# An antibody Fv against a Streptomyces ESX-1 secretion-associated protein

The target, an ESX-1 secretion-associated protein from Streptomyces, or possibly one domain of it: MTNANPTDLAGKAAEAVRNLNHATQAAKGNLIYPGDAYKVVASLRTLTQRLPQSFDQLSGFLGTLVKTGAVTADYGAPGDHLAEARSALASAAIITQTLTEHLDRTHNALAPLGWSGPLPDDDHDL

The starting Fv: VH: QVQLQQPGAELVMPGASVKLSCKASGYTFTGYRMHWVKQRPGEGLEWIGEIYPGRGVTNDNQKFKGKATLTVDKSSSTAYMQLSSLTSEDSAVYYCARVRGRKYLANSMAYWGQGTSVTVSS VL: DIQMTQSPSSLSASLGGKVTITCKASQDVELFLAWYQHKPGKGPRLLIHYASKLAPGIPSRFSGSGSGRDYSFSISNLEPVDIATYYCLQDFSSRTFGAGTKLELK

Predicted complex (target, then binder):
Amino acid sequence: MTNANPTDLAGKAAEAVRNLNHATQAAKGNLIYPGDAYKVVASLRTLTQRLPQSFDQLSGFLGTLVKTGAVTADYGAPGDHLAEARSALASAAIITQTLTEHLDRTHNALAPLGWSGPLPDDDHDL
Amino acid sequence: QVQLQQPGAELVMPGASVKLSCKASGYTFTGYRMHWVKQRPGEGLEWIGEIYPGRGVTNDNQKFKGKATLTVDKSSSTAYMQLSSLTSEDSAVYYCARVRGRKYLANSMAYWGQGTSVTVSS
Amino acid sequence: DIQMTQSPSSLSASLGGKVTITCKASQDVELFLAWYQHKPGKGPRLLIHYASKLAPGIPSRFSGSGSGRDYSFSISNLEPVDIATYYCLQDFSSRTFGAGTKLELK
Repeated sequence: MTNANPTDLAGKAAEAVRNLNHATQAAKGNLIYPGDAYKVVASLRTLTQRLPQSFDQLSGFLGTLVKTGAVTADYGAPGDHLAEARSALASAAIITQTLTEHLDRTHNALAPLGWSGPLPDDDHDL
Repeated sequence: QVQLQQPGAELVMPGASVKLSCKASGYTFTGYRMHWVKQRPGEGLEWIGEIYPGRGVTNDNQKFKGKATLTVDKSSSTAYMQLSSLTSEDSAVYYCARVRGRKYLANSMAYWGQGTSVTVSS
Repeated sequence: DIQMTQSPSSLSASLGGKVTITCKASQDVELFLAWYQHKPGKGPRLLIHYASKLAPGIPSRFSGSGSGRDYSFSISNLEPVDIATYYCLQDFSSRTFGAGTKLELK
């Protein structure tokens, strides 16, 4: 791909989370062992680790628009709207870092778990 | 003792389908995921997919979508893989493998069948 | 999809020696990395799981290490029975084998 469409990529990320929500429904039976949840949490942590960069890059773009003097608004000052958007993106980046910390906690809490349901001649010492 | 029994060979016609079996014994069949792995002559191993026999749910390699279908028969403790629309590219050894256990995060393929050699003849 | 790059494709080593095989994943696999031995006419044999844990019955001359994207596997005190092809497998997301390393003795 020479150029990826940011709108399409963001939409695919949202669709993937929707599919994850469907796939993890209890009736689907896809989560069986703690390791199944551990792997999903690891991937969600990676997702949230990557989000602050996207927010910062969008904010940087909005900053370049301020300098053009070419942005118009239906009400209020265009600069005020851009400043509010950038402030909200900065807050989103910080909140997402905190979310990542909580997913790290979840990941660490799951790491020592196993499954002790009926075990025929299973190996005991993995 | 965990055992996975596979037929040694299958000779099949191009365009046909074949249903490969993997009969499990020595453990509770419905409690452990079963995997299928392909190896063409002179090539490496390739993962086809997995099935959880307790609920029949599958997780398949997209490369084999439409080619391989995984099922189980709980009453006979047998896992099946159906290969459809056979071509010479499907000539390979096919292994079934059970996961090691459930204790920890890693649930690697630890118990393997001896493999079924599928030959698609012209 | 996670790609696995296994090196080298083949090795020649002396009895009693040591060999090291590496696998690099296209993304972090969180220690979900296994090593298998495969001999003709038999099913693969699990040697190492979760990057560094020996499977039951596997001698301690086999070892694994690594994290993130980069993993290594070693056999020390090589014996004739170690002649085989060795594969890494990531089992973090889907399953992807490395291309394999054929071990021959000099």

The site combines a helical face of the target, including D36, Y38, K39 and A111, with loops at G29 to Y33 and around W115. Binder residues are marked HC (heavy chain) or LC (light chain), and numbering is sequential along each chain. Every structure and binding effect here is computed, not measured. Each mutant is made from and compared with the template, the best design so far.

## The CDR loops around the site

What does HC V57L do in CDR-H2, where valine rests against target G29? The mutant ranks far lower, and no reliable complex emerges. The longer leucine may not fit so near the target's loop.

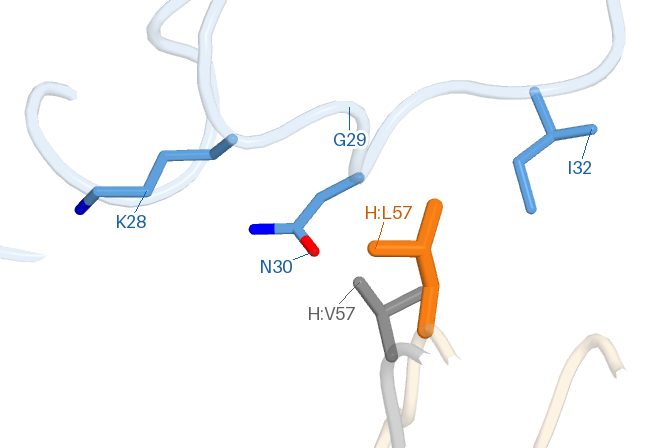
HC V57L near target K28, G29, N30 and I32, with the old side chain gray, the new one orange and the target blue. These views use one predicted model apiece and draw its polar contacts as dashes; the description keeps to bonds found in a majority of the models.

How does HC L105H fare in CDR-H3, where leucine lies against target Y38 and A111? Predicted affinity is about the same, so the template stays. Histidine finds no lasting contact, but the pose shifts and HC R55 gains a hydrogen bond to the backbone of target G29, perhaps offsetting the lost packing.

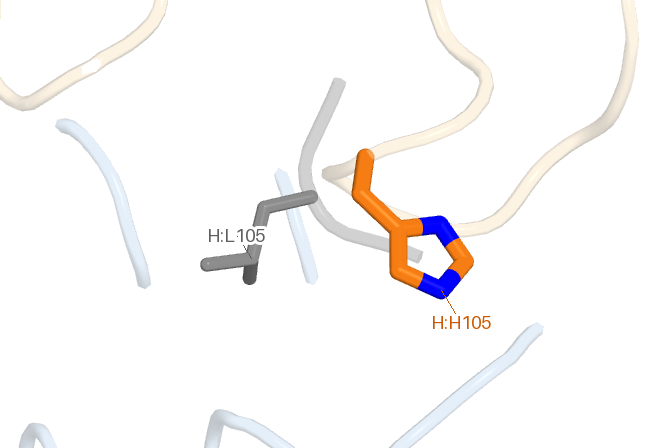
HC L105H, with the old binder laid onto the new pose.

Does LC P56I matter, at a CDR-L2 proline with no consistent target contact? Predicted affinity falls sharply, and the binder's placement becomes uncertain. The contacts do not explain this, though proline may help shape the local backbone.

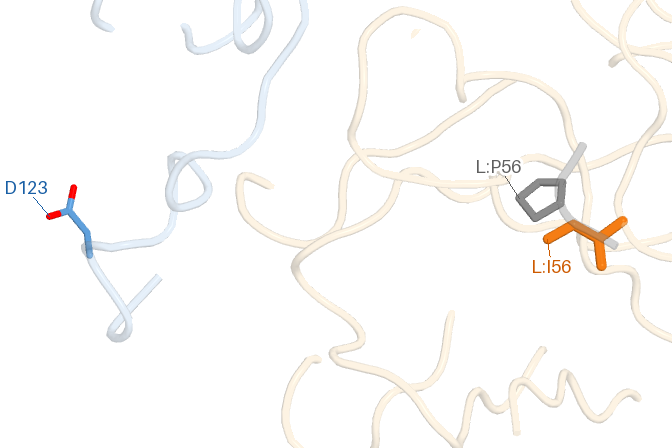
LC P56I, shown with target D123.

## The heavy chain around target Y33

What comes of HC Y32F/V99I/L105H, when HC Y32 touches target P120, HC V99 has no regular partner and HC L105 meets target Y38 and A111? This mutant ranks higher and becomes the template. HC I99 now lies against target Y33, HC F32 grazes the same ring, and HC H105 makes no stable contact.

Elsewhere, HC T28 reaches target P118, and hydrogen bonds involving backbone atoms link HC R33 to target Y33 and HC R55 to target G29, while the LC loses touch with target A42. Better packing around target Y33 is a plausible cause, but no single substitution can take the credit, and HC L105H alone is neutral.

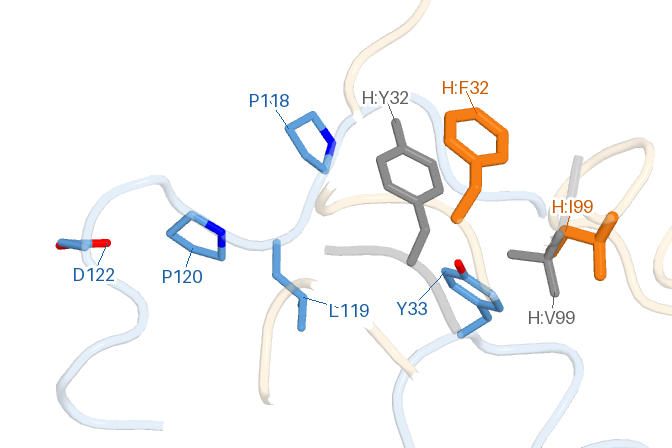
HC Y32F/V99I with target Y33, P118, L119, P120 and D122.

What about HC G54R, at a CDR-H2 glycine that does not engage the target? It ranks far below the template and yields no dependable pose. The turn may need glycine's flexibility or lack room for arginine.

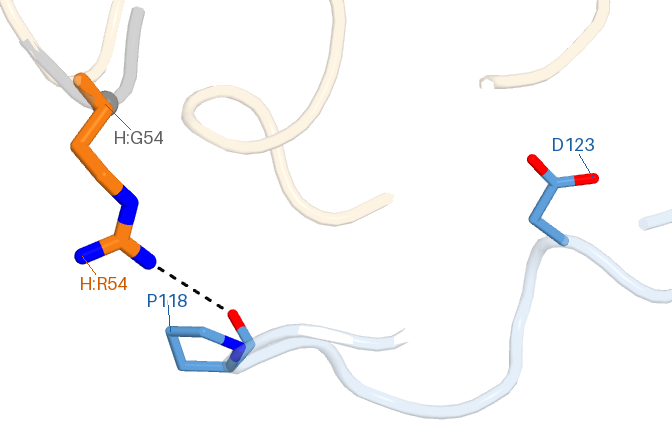
HC G54R, shown with target P118 and D123.

HC R33 forms a salt bridge with target D36 and meets target Y33 through packing and a backbone hydrogen bond, so what follows from HC R33Y? Predicted affinity falls. The tyrosine touches target I32 and Y33 and hydrogen-bonds to D36, while packing elsewhere is both gained and lost. A neutral hydrogen bond is probably a poor replacement for the charge pair.

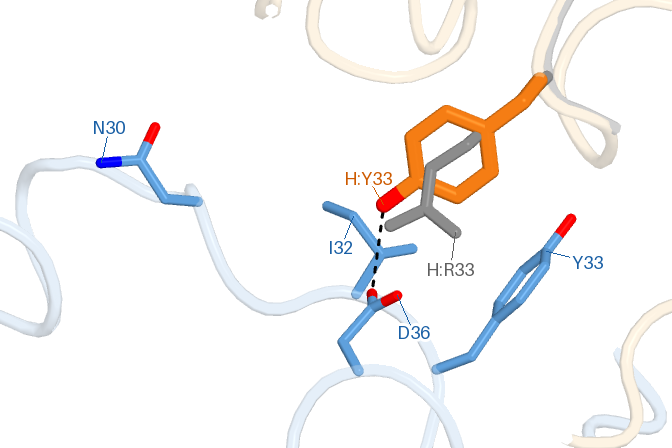
HC R33Y among target N30, I32, Y33 and D36.

What is the effect of HC I99E, where isoleucine leans on target Y33? The mutant ranks lower. Glutamate still touches that tyrosine and adds a hydrogen bond to it, but the pose moves. HC G31 switches its backbone bond from target Y33 to W115, and HC R55 loses its bonds to target G29 and L31. A charge in this packed spot may cost more than the new bond returns.

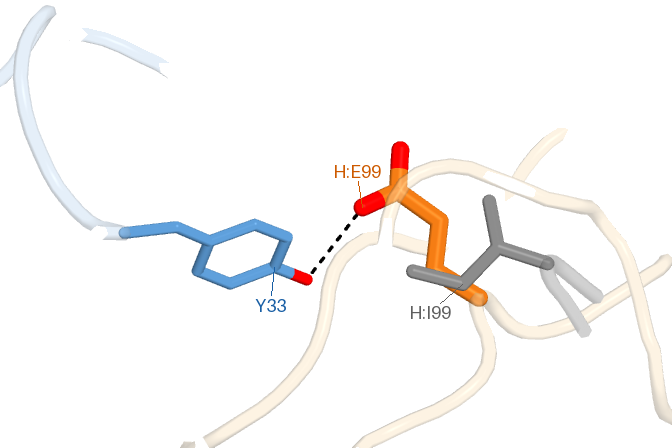
HC I99E beside target Y33.

And HC F32P, at a CDR-H1 ring that only brushes target Y33? Predicted affinity falls steeply, with no trustworthy model of the complex. So light a contact hardly accounts for that; proline more likely distorts the loop that positions HC G31 and R33.

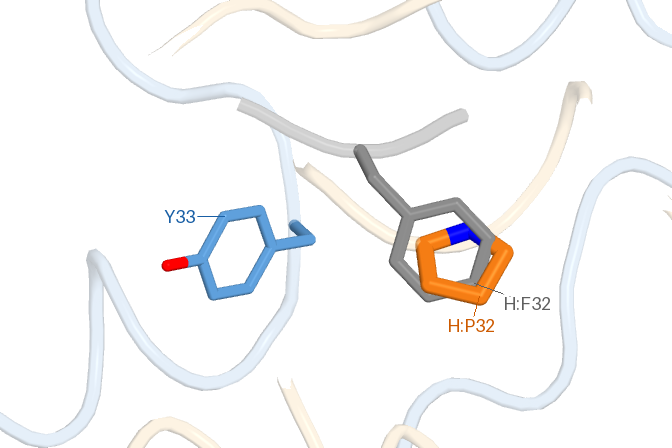
HC F32P next to target Y33.

## The helical face at target K39

How does LC F92Q fare in CDR-L3, where phenylalanine lies along target K39? It ranks lower. Glutamine hydrogen-bonds to target S43 instead, and HC R55 stops resting on target G29. Covering the hydrocarbon part of the lysine seems to be worth more than the new polar contact.

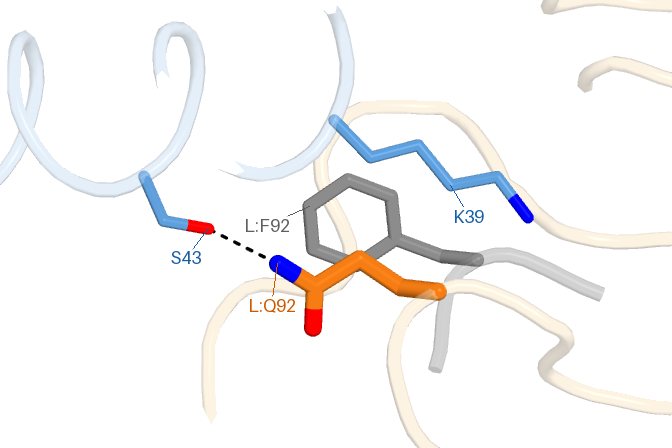
LC F92Q with target K39 and S43.

What does HC N107D do in CDR-H3, where asparagine just reaches target K39? Predicted affinity rises, and the substitution joins the template. Aspartate forms a salt bridge with that lysine, and LC E30 and F92 regain contact with target A42. The likely advantage is a complementary charge added with almost no change in size.

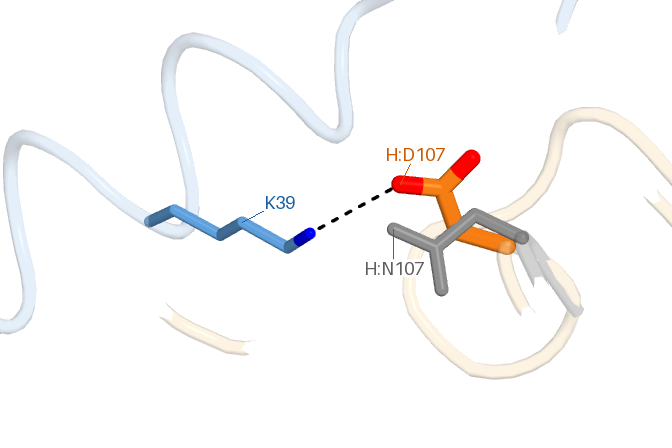
HC N107D beside target K39.

## The backbone of the target's loops

HC R102 touches target Y33, W115 and S116 and hydrogen-bonds to the backbone of W115 and G117, so what happens with HC R102Y? The mutant ranks below the template. In a shifted pose, tyrosine makes only a backbone-to-backbone bond with target W115, while HC K103 loses target G114 and HC Y104 loses target Y38. Arginine's flexible reach and hydrogen-bond donors probably suit this loop better than a rigid ring.

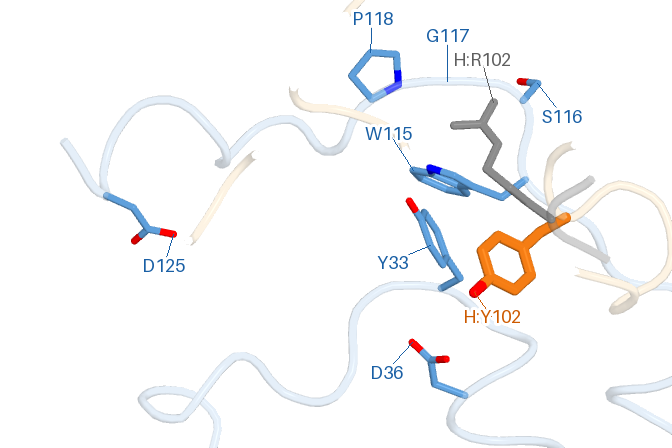
HC R102Y with nearby target residues, including Y33, W115, S116 and G117.

What about HC R55I, at a CDR-H2 arginine hydrogen-bonded to the backbone of target G29 and L31? There is a large fall in predicted affinity, and the binder cannot be placed with confidence. An isoleucine side chain cannot donate such bonds, which may release this edge of the interface.

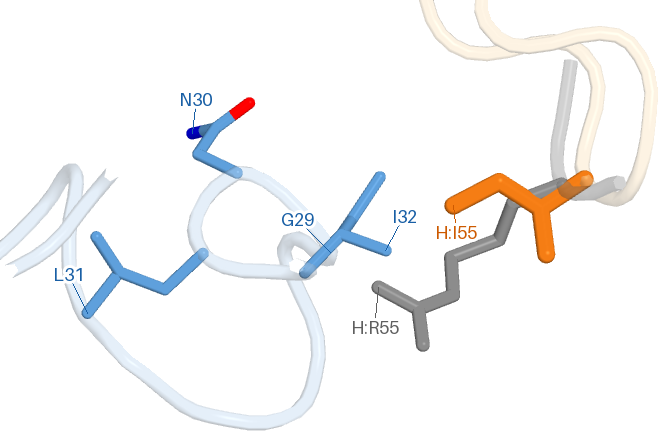
HC R55I by target G29, N30, L31 and I32.

What comes of HC Y104V, where tyrosine sits against target Y38 and A111? It ranks higher and is carried forward. Valine keeps those partners, adds target P34, G35 and L113, and forms a backbone-to-backbone hydrogen bond with L113. HC R102 gains a similar bond with target W115, and HC H105 now touches and hydrogen-bonds to target Y38, although HC K103 loses target G114. The smaller side chain appears to let CDR-H3 settle closer.

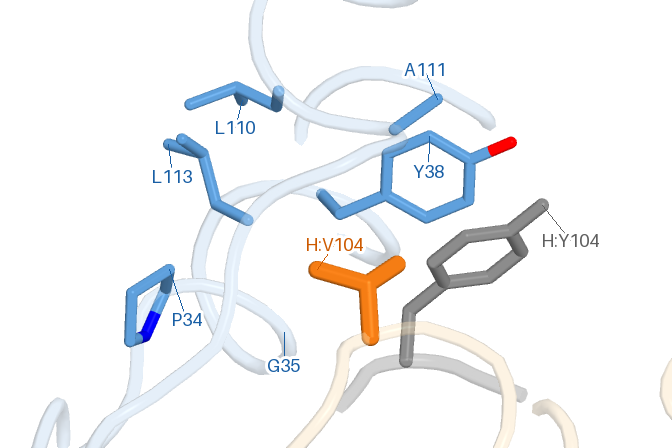
HC Y104V among target P34, G35, Y38, L110, A111 and L113.

## Both chains around target Y33 and K39

How does HC G31F with LC F32L/F92P fare, when HC G31 has a backbone hydrogen bond to target Y33, LC F32 covers target Y38 and K39, and LC F92 covers target K39 and A42? The mutant ranks far lower, without a credible pose. Crowding at the glycine, lost aromatic packing or strain from proline could each contribute, and their effects cannot be separated.

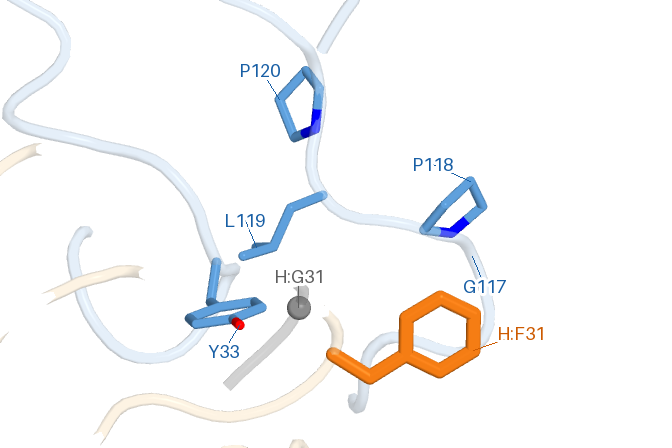
HC G31F with target Y33, G117, P118, L119 and P120.

What does LC R95D do, given that the arginine sits near the like charge of target K39? Predicted affinity falls a long way. Aspartate makes no lasting target contact, and HC R55 trades its bonds to the backbone of target G29 and L31 for the backbone of A27. Simple charge matching does not explain this; the arginine may support the binder's own loop arrangement.

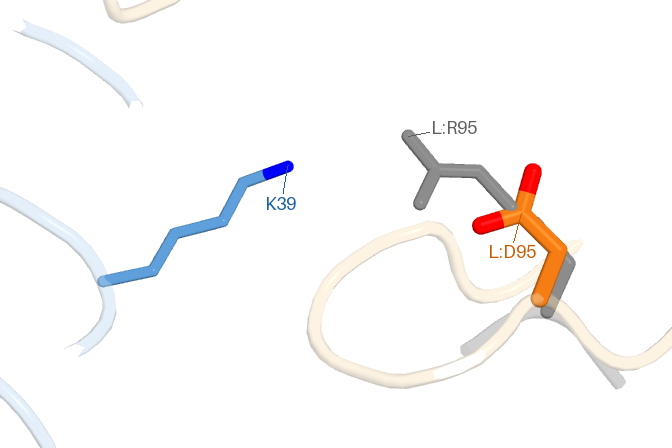
LC R95D, shown with target K39.

Does HC Y52F make a difference, where tyrosine rests on target I32 and Y33? The ranking is essentially unchanged, and the template keeps its tyrosine. Phenylalanine holds the same contacts and adds target L119, suggesting that the hydroxyl contributes little.

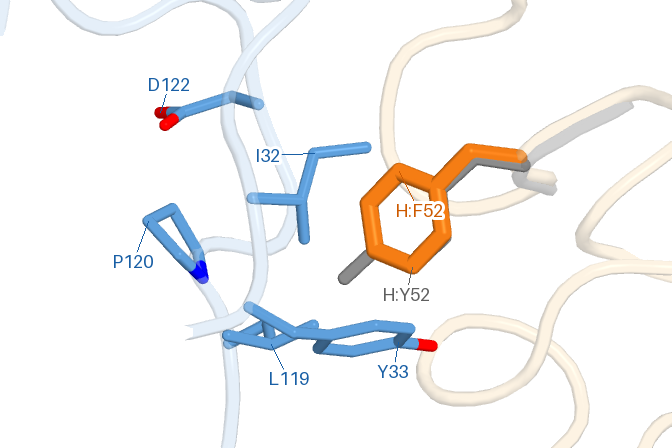
HC Y52F with target I32, Y33, L119, P120 and D122.

## The whole interface

The best design carries HC Y32F/V99I/Y104V/L105H/N107D with an unchanged LC, and it ranks far higher than the starting Fv.

Its sequence: VH: QVQLQQPGAELVMPGASVKLSCKASGYTFTGFRMHWVKQRPGEGLEWIGEIYPGRGVTNDNQKFKGKATLTVDKSSSTAYMQLSSLTSEDSAVYYCARIRGRKVHADSMAYWGQGTSVTVSS VL: DIQMTQSPSSLSASLGGKVTITCKASQDVELFLAWYQHKPGKGPRLLIHYASKLAPGIPSRFSGSGSGRDYSFSISNLEPVDIATYYCLQDFSSRTFGAGTKLELK

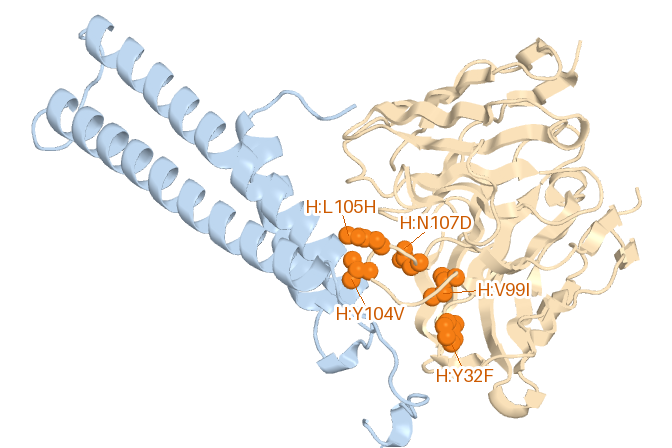
The final complex, with the target pale blue, the binder pale orange and side chains that differ from the start as orange spheres.

What does this target want from a binder? The predictions favor charge partners on its helical face: arginine at HC 33 for target D36 and aspartate at HC 107 for target K39. They also favor arginines at HC 55 and 102, which hydrogen-bond to the backbone of the target's loops.

For packing, they favor a compact hydrophobic residue at HC 104, a nonpolar one at HC 99 beside target Y33, and phenylalanine at LC 92 over target K39. Either tyrosine or phenylalanine serves at HC 52.

They disfavor trading that packing for polar contacts, enlarging HC G54 or V57, putting proline at HC 32 and replacing the proline at LC 56. Reversing the charge of LC R95 is also best avoided, even though it sits beside a target lysine.